The target is an archaeal dinitrogenase iron-molybdenum cofactor biosynthesis domain-containing protein.

Target sequence: MIIGIPTDDGVTVSEHFGRSKNFIIVDIENGKQLFRKVEDNPHNKELDDRAGHGRVLKLLTDNKVKKVICYNLNARMEDNLASLKISIKRIELGSKIDEILREEIASTA

Starting binder sequence: GEEGEGGEEEGEEEEERREIKGEFLLLFFQLINKAKERKKNGKKVYSRKEIERKIKKIYNKIKKKSDNPEMVREVFEELLDEYLEIILNQ

Co-folded model of the target and the binder:
């Protein structure tokens, strides 16, 4: 399962889903992390919010993301993710990404 | 719309709308990727007319298979506002 996580510092989950600096993309299968990479958020090149969120959705779809783990997102983005069959796990602001991923890996073992 | 009466009826309409929206999004993303691949390969970039024709074909395809053409139109118009510029600027 491929997971997307918004981040501004590479270490903690971002306050913002649509306007985070980056997305960490991680593939976790059968208790193993198969890959982890950092993608620039394509929204950072768009002044228009709706077009920027569209580019985020395309990034997630192109990377075959099926689950996002984030602090907060607006209702339009939540609806768009649901429309793309991408699940949402809500967590506390500033949660450590390595800790989140260890828990996800353990749950798939 | 989005608002219906009662939870179950609202849930069914909302799910249908999300399904239509998801089909549009996937096809729009495929069109964007195809346009990017043509440009990367040095081929002639799609004209605005060609893009608009391809978008209309997507609309007609989804409308044809739907029992709710008014909902298809509403979703299409909403998404077109967001995605036309993204598609054209590839």
């Amino acid at each position: 399962m491929i997971i997307g996580i918004p981040t501004d510092d590479g270490v903690t989950v971002s306050e913002h889903f649509g306007r985070s600096k980056n997305f960490i993309i991680v593939d976790i299968e059968n208790g193993k992390q198969l890959f982890r990479k950092v993608e620039d958020n394509p929204h950072n090149k768009e002044l228009d919010d709706r077009a920027g969120h569209g580019r985020v959705l395309k990034l997630l779809t192109d990377n075959k993301v099926k689950k996002v783990i984030c602090y907060n997102l607006n209702a339009r983005m939540e609806d768009n993710l649901a429309s793309l069959k991408i699940s949402i796990k809500r967590i506390e602001l500033g949660s450590k990404i390595d800790e989140i991923l260890r828990e996800e890996i353990a749950s798939t073992a | 719309g989005e608002e219906g009466e009662g939870g179950e009826e609202e849930g069914e309409e909302e799910e249908e709308r999300r399904e239509i929206k998801g089909e549009f999004l996937l096809l729009f993303f495929q069109l964007i990727n195809k346009a990017k691949e043509r440009k990367k390969n040095g081929k002639k970039v799609y004209s605005r007319k060609e893009i608009e024709r391809k978008i209309k074909k997507i609309y007609n395809k989804i409308k044809k298979k739907s029992d709710n053409p008014e909902m298809v139109r509403e979703v299409f118009e909403e998404l077109l506002d967001e995605y036309l510029e993204i598609i054209l600027n590839q």

All structures and binding outcomes here come from computational prediction, not measurement.

## Design 1

Problem: How does G22I/L26I/F29L, in the binder's first helix, compare with the start?

Solution: It scores far below, with no reliable placement on the target. Originally, L26 touches target L84, F29 covers target L57, K58 and T61, and G22 grazes target S83 and L84. Reshaping this largely nonpolar contact may spoil its fit.

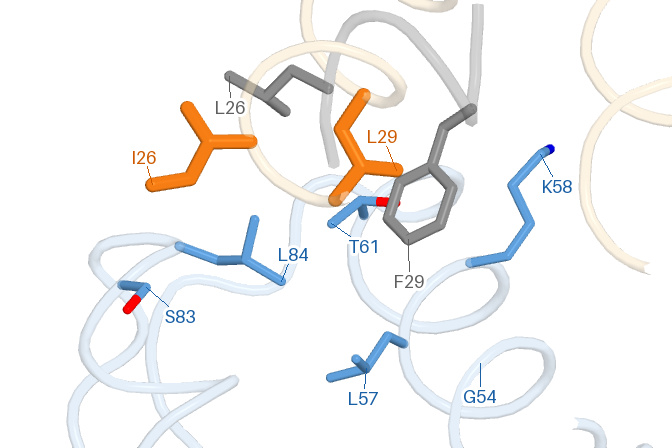
F29L and L26I near target L57, K58, T61 and L84, with old side chains gray, new ones orange and target residues blue. In every panel, a dashed line is a polar contact in that particular model; some don't hold up in repeat predictions, and the text doesn't count them.

## Design 2

Problem: What does G22H/I32V do to the starting binder?

Solution: It is predicted to diminish binding greatly, and the pose is uncertain. Histidine may crowd the space glycine leaves beside target S83 and L84, while valine shortens a side chain that rested on target K58.

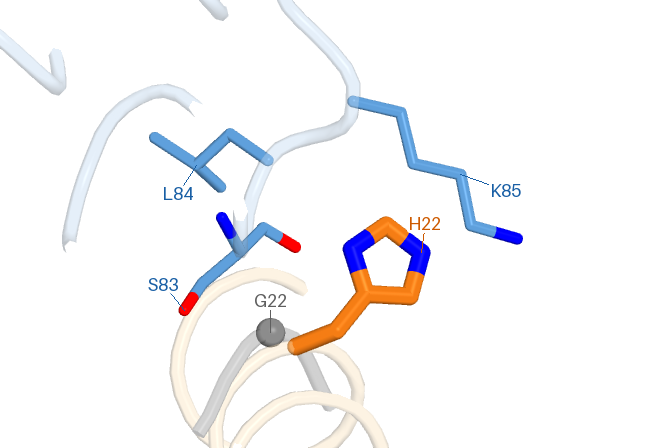
G22H beside target S83, L84 and K85.

## Design 3

Problem: Does G22D/D81S help or hurt?

Solution: It is expected to hurt badly. The binder adopts another pose, with D22 against target V11 and paired with target K96, and position 81 loses its faint contact with target R50. The original pose may need glycine at 22, though that position never changes alone.

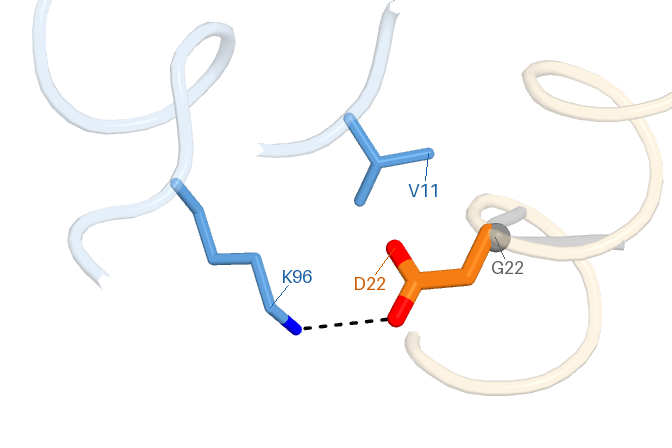
G22D with target V11 and K96, the old binder overlaid on the new pose.

## Design 4

Problem: What follows from N33D/S47T, in the first helix and a loop?

Solution: The pair is predicted to boost binding and becomes the running best. N33 hydrogen-bonded to target K58 and D62; D33 forms a salt bridge with K58, which plausibly outweighs repulsion from D62. Binder E82 also gains a hydrogen bond to the backbone of target G54. Position 47 makes no lasting contact, so N33D is the likelier cause.

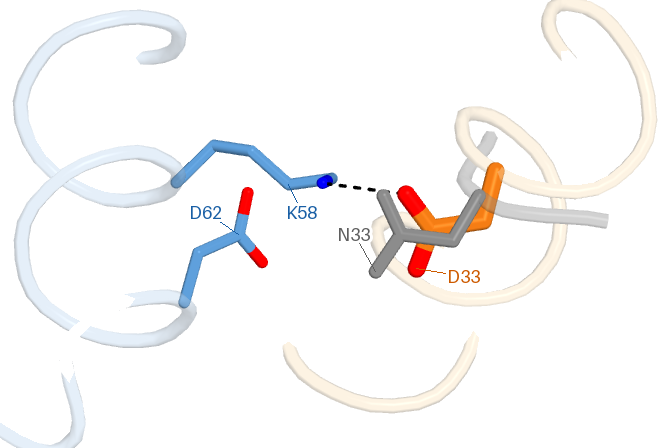
N33D with target K58 and D62.

## Design 5

Problem: With N33D/S47T carried forward, how do the charge reversals K21E/E78R fare?

Solution: They are far inferior by the score, and no dependable pose emerges. K21 formed a salt bridge with target D79 and a hydrogen bond with target N80. Glutamate there would probably repel D79, just as arginine at 78 might repel nearby target R50.

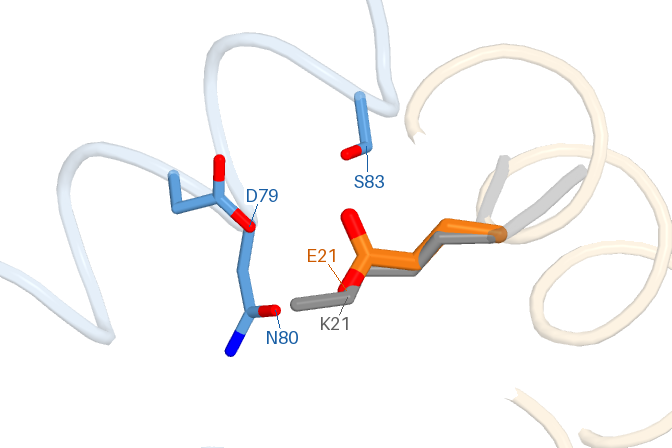
K21E near target D79, N80 and S83, overlaid on the earlier pose.

## Design 6

Problem: What happens with the lysines of R18K/I32K/E82K?

Solution: They are predicted to be strongly deleterious, leaving the pose unresolved. R18 had paired with target D79, and lysine may not reproduce that geometry. The other edits bring positive charge toward target K58 and R50.

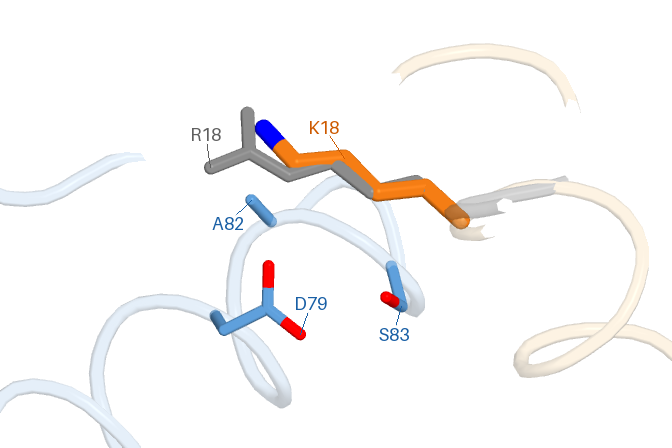
R18K near target D79, A82 and S83, overlaid on the earlier pose.

## Design 7

Problem: How does R18K/E82Y compare with the running best?

Solution: It scores far below. K18 still touches target A82 but loses arginine's salt bridge to target D79, so charge alone seems insufficient. Y82 trades the backbone bond to target G54 for a hydrogen bond to target R76. A new salt bridge from binder D81 to target R50 does not compensate.

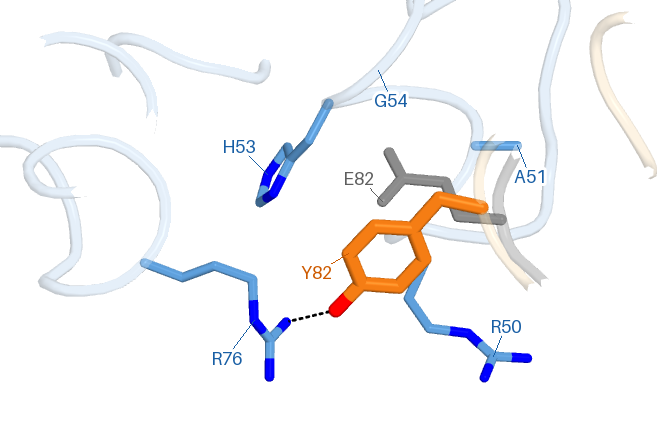
E82Y among target R50, A51, G54 and R76.

## Design 8

Problem: What is the effect of I32R/N89I?

Solution: It is expected to hurt considerably. R32 still lies against target K58, an unpromising match of like charges, and position 89 stays marginal to target R55. Binder F29 loses contact with target L84, and E82 its bond to target G54, suggesting a wider disturbance.

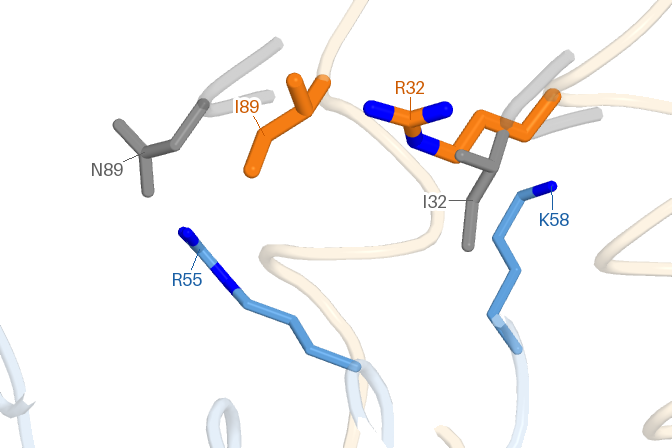
I32R and N89I with target K58 and R55.

## Design 9

Problem: How does the first helix take E19K/D33P?

Solution: Predicted binding is sharply diminished. Proline removes the salt bridge to target K58 and may distort the helix. The binder's backbone gains hydrogen bonds to K58, but F29 slips off target T61 and L84. Position 19 loses its slight touch on target K85.

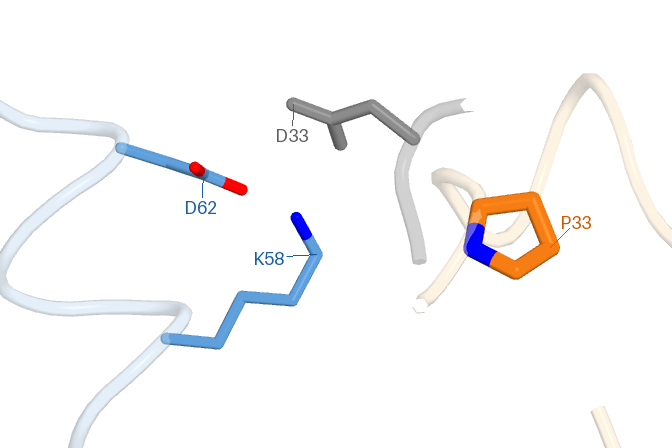
D33P beside target K58 and D62.

## Design 10

Problem: Where does L26I/F29H/I86L rank?

Solution: It is inferior by the score. H29 keeps most of phenylalanine's contacts and hydrogen-bonds to target T61, but no longer reaches target L84, which I26 only brushes. L86, in the third helix, loses target A51. Looser nonpolar packing may explain the drop.

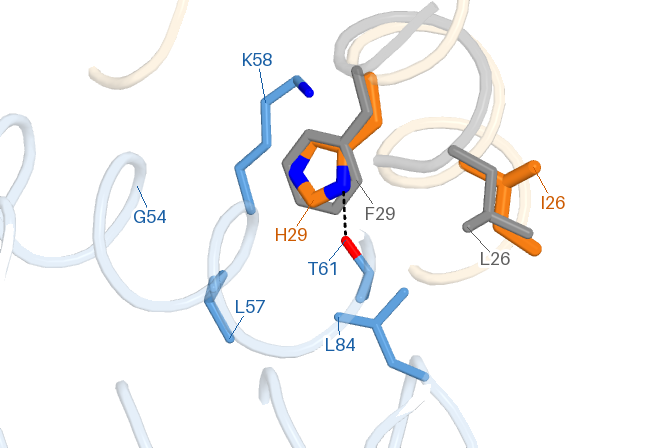
F29H and L26I with target L57, K58, T61 and L84.

## Design 11

Problem: What comes of L26K/L27R/E82G?

Solution: The combination is predicted to be neutral, so the running best stands. K26 leaves target L84, and R27 makes no lasting contact. G82 gives up the bond to target G54, while binder E85 settles against target A51 and the backbone of R18 bonds to target S83. Gains and losses may cancel.

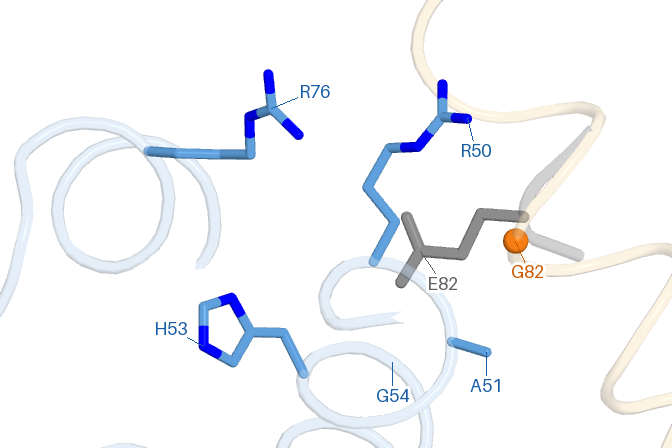
E82G among target R50, A51 and G54.

## Design 12

Problem: Do the aromatic edits R18Y/Q90F help or hurt?

Solution: They are expected to hurt. Y18 offers target D79 a hydrogen bond in place of a salt bridge and loses target S83. Position 90 only skims target R55 before and after, which points to the lost arginine as the likelier cause.

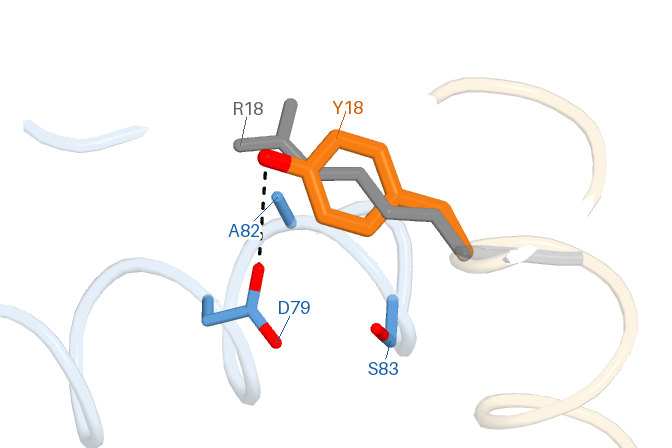
R18Y with target D79, A82 and S83.

## Design 13

Problem: How does I32Y/Y83Q/I86H fare?

Solution: It scores below the running best. Y32 keeps contact with target K58, but the third helix loosens. Y83 lay over target G54, and I86 over target A51, G54 and R55; their polar replacements hardly reach this surface. Alanine and glycine leave a shallow patch that probably favors bulky, hydrophobic partners.

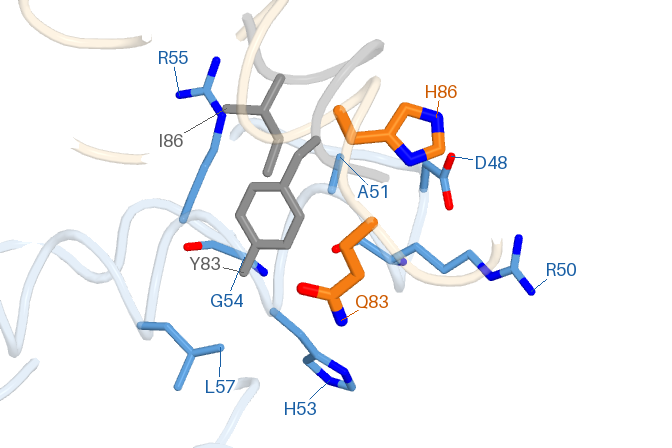
I86H and Y83Q near target A51, G54, R55 and L57.

## Design 14

Problem: What does L25M/L26H/E82G change?

Solution: It is superior by the score and becomes the running best. L25 touched only target L84, whereas flexible M25 also reaches target N80 and S83. H26 stays against L84. With glycine at 82, binder D81 pairs with target R50 and E85 meets target A51, although K21 loses its bond to target N80. E82G also appeared in neutral design 11, so the first-helix edits may matter, but none is isolated.

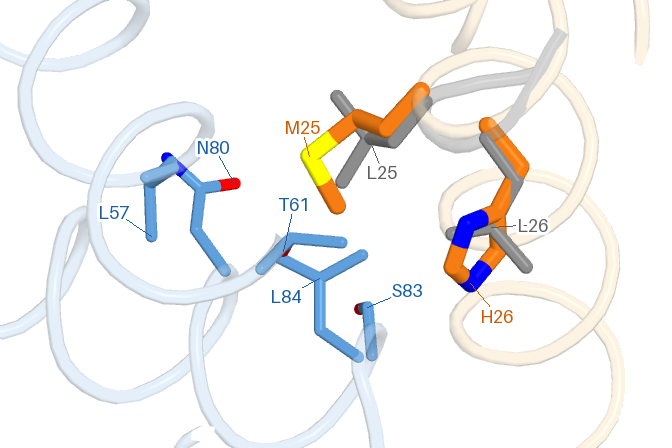
L25M and L26H with target N80, S83 and L84.

## Design 15

Problem: With L25M/L26H/E82G now included, what does E2N/K65Q/Y83F do?

Solution: It scores level with the running best and is not kept. F83 covers target G54 as tyrosine did, suggesting the hydroxyl is dispensable. Positions 2 and 65 lie outside the interface, and the loss of binder D81's salt bridge to target R50 brings no evident net cost.

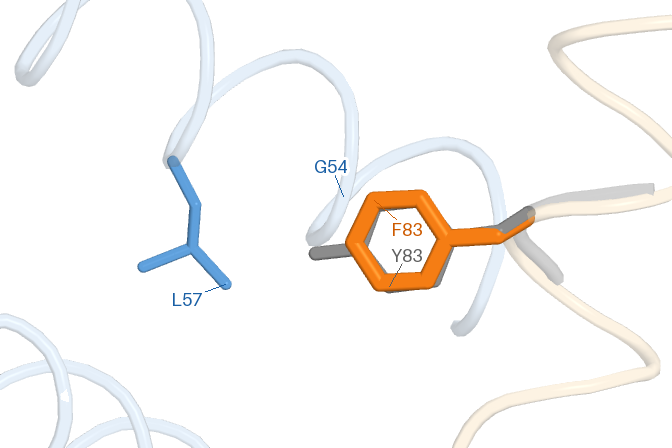
Y83F beside target G54 and L57.

## Design 16

Problem: How does E19Q/M25D/E85D perform?

Solution: It is predicted to be highly deleterious, with no trustworthy pose. Aspartate at 25 would put a charge against hydrophobic target L84, a likely penalty. D85 also shortens a side chain that reached target A51, while E19 had little contact to lose.

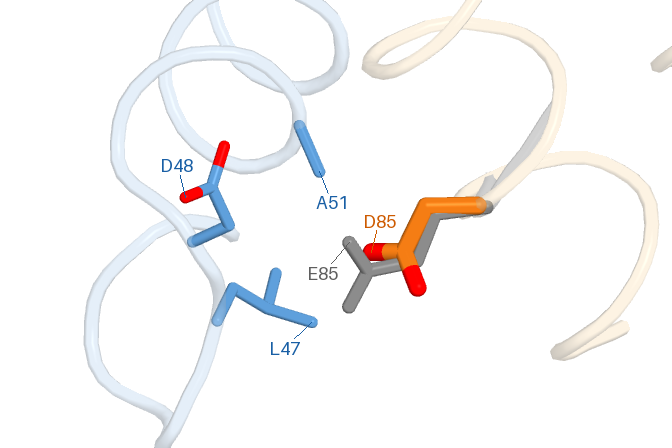
E85D near target L47, D48 and A51, overlaid on the earlier pose.

## Design 17

Problem: What results from E19K/F29L/N89D?

Solution: It scores far below the running best, even though D89 gains a salt bridge to target R55. L29 retains target K58 and T61 but loses target L57 and L84, suggesting that phenylalanine's ring is needed to span them. K19 has no stable contact, yet its part cannot be excluded.

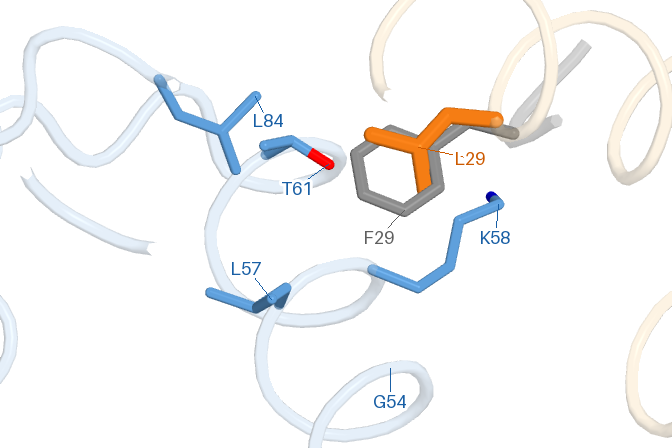
F29L with target L57, K58, T61 and L84.

## Design 18

Problem: Does E3V/K39V/K65Q make a difference?

Solution: It is predicted to be neutral and is not kept. None of these positions holds a contact with the target, before or after.

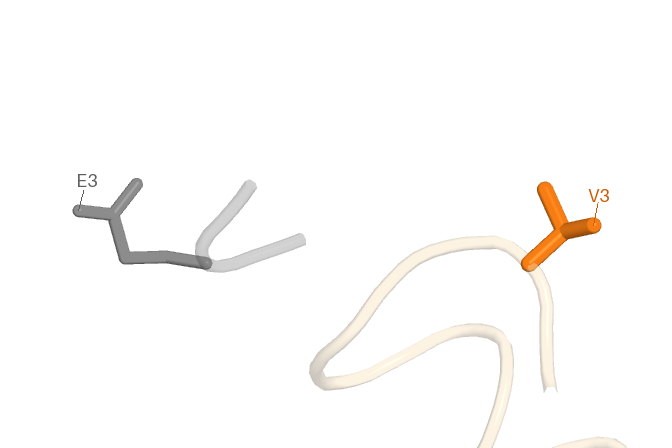
E3V, with the old binder overlaid on the new pose and no target residue close enough to draw.

## What the target wants

Design 14 is the overall best. It carries L25M/L26H/N33D/S47T/E82G, scores far above the start and has a confidently predicted interface.

Final binder sequence: GEEGEGGEEEGEEEEERREIKGEFMHLFFQLIDKAKERKKNGKKVYTRKEIERKIKKIYNKIKKKSDNPEMVREVFEELLDGYLEIILNQ

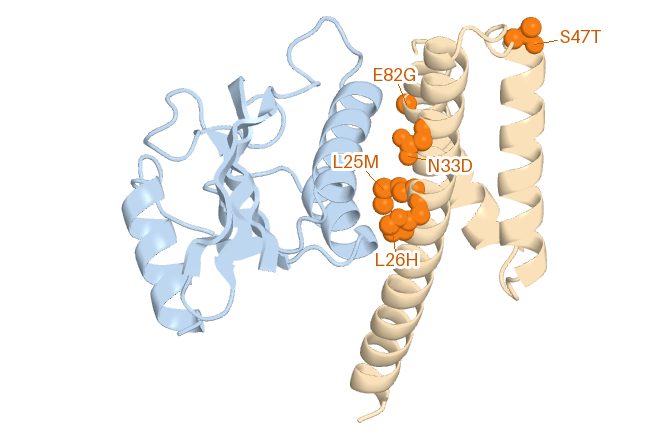
The final complex, target pale blue and binder pale orange, with side chains that differ from the start as orange spheres.

The predictions favor hydrophobic coverage flanked by matched charges, though combined edits make individual roles an inference. On the first helix, F29 spans target L57, K58, T61 and L84, with methionine at 25 and histidine or leucine at 26 also meeting L84. Target D79 takes arginine at 18 and lysine at 21, while target K58 suits isoleucine at 32 and aspartate at 33. On the third helix, an aromatic ring at 83 and isoleucine at 86 cover the patch around target G54, and position 82 can shrink to glycine.

The predictions disfavor side chains at 22, acids at 21 or 25, smaller residues at 29, positive charge at 32, proline at 33 and polar replacements at 83 and 86. A new salt bridge elsewhere does not appear to repay the loss of these central contacts.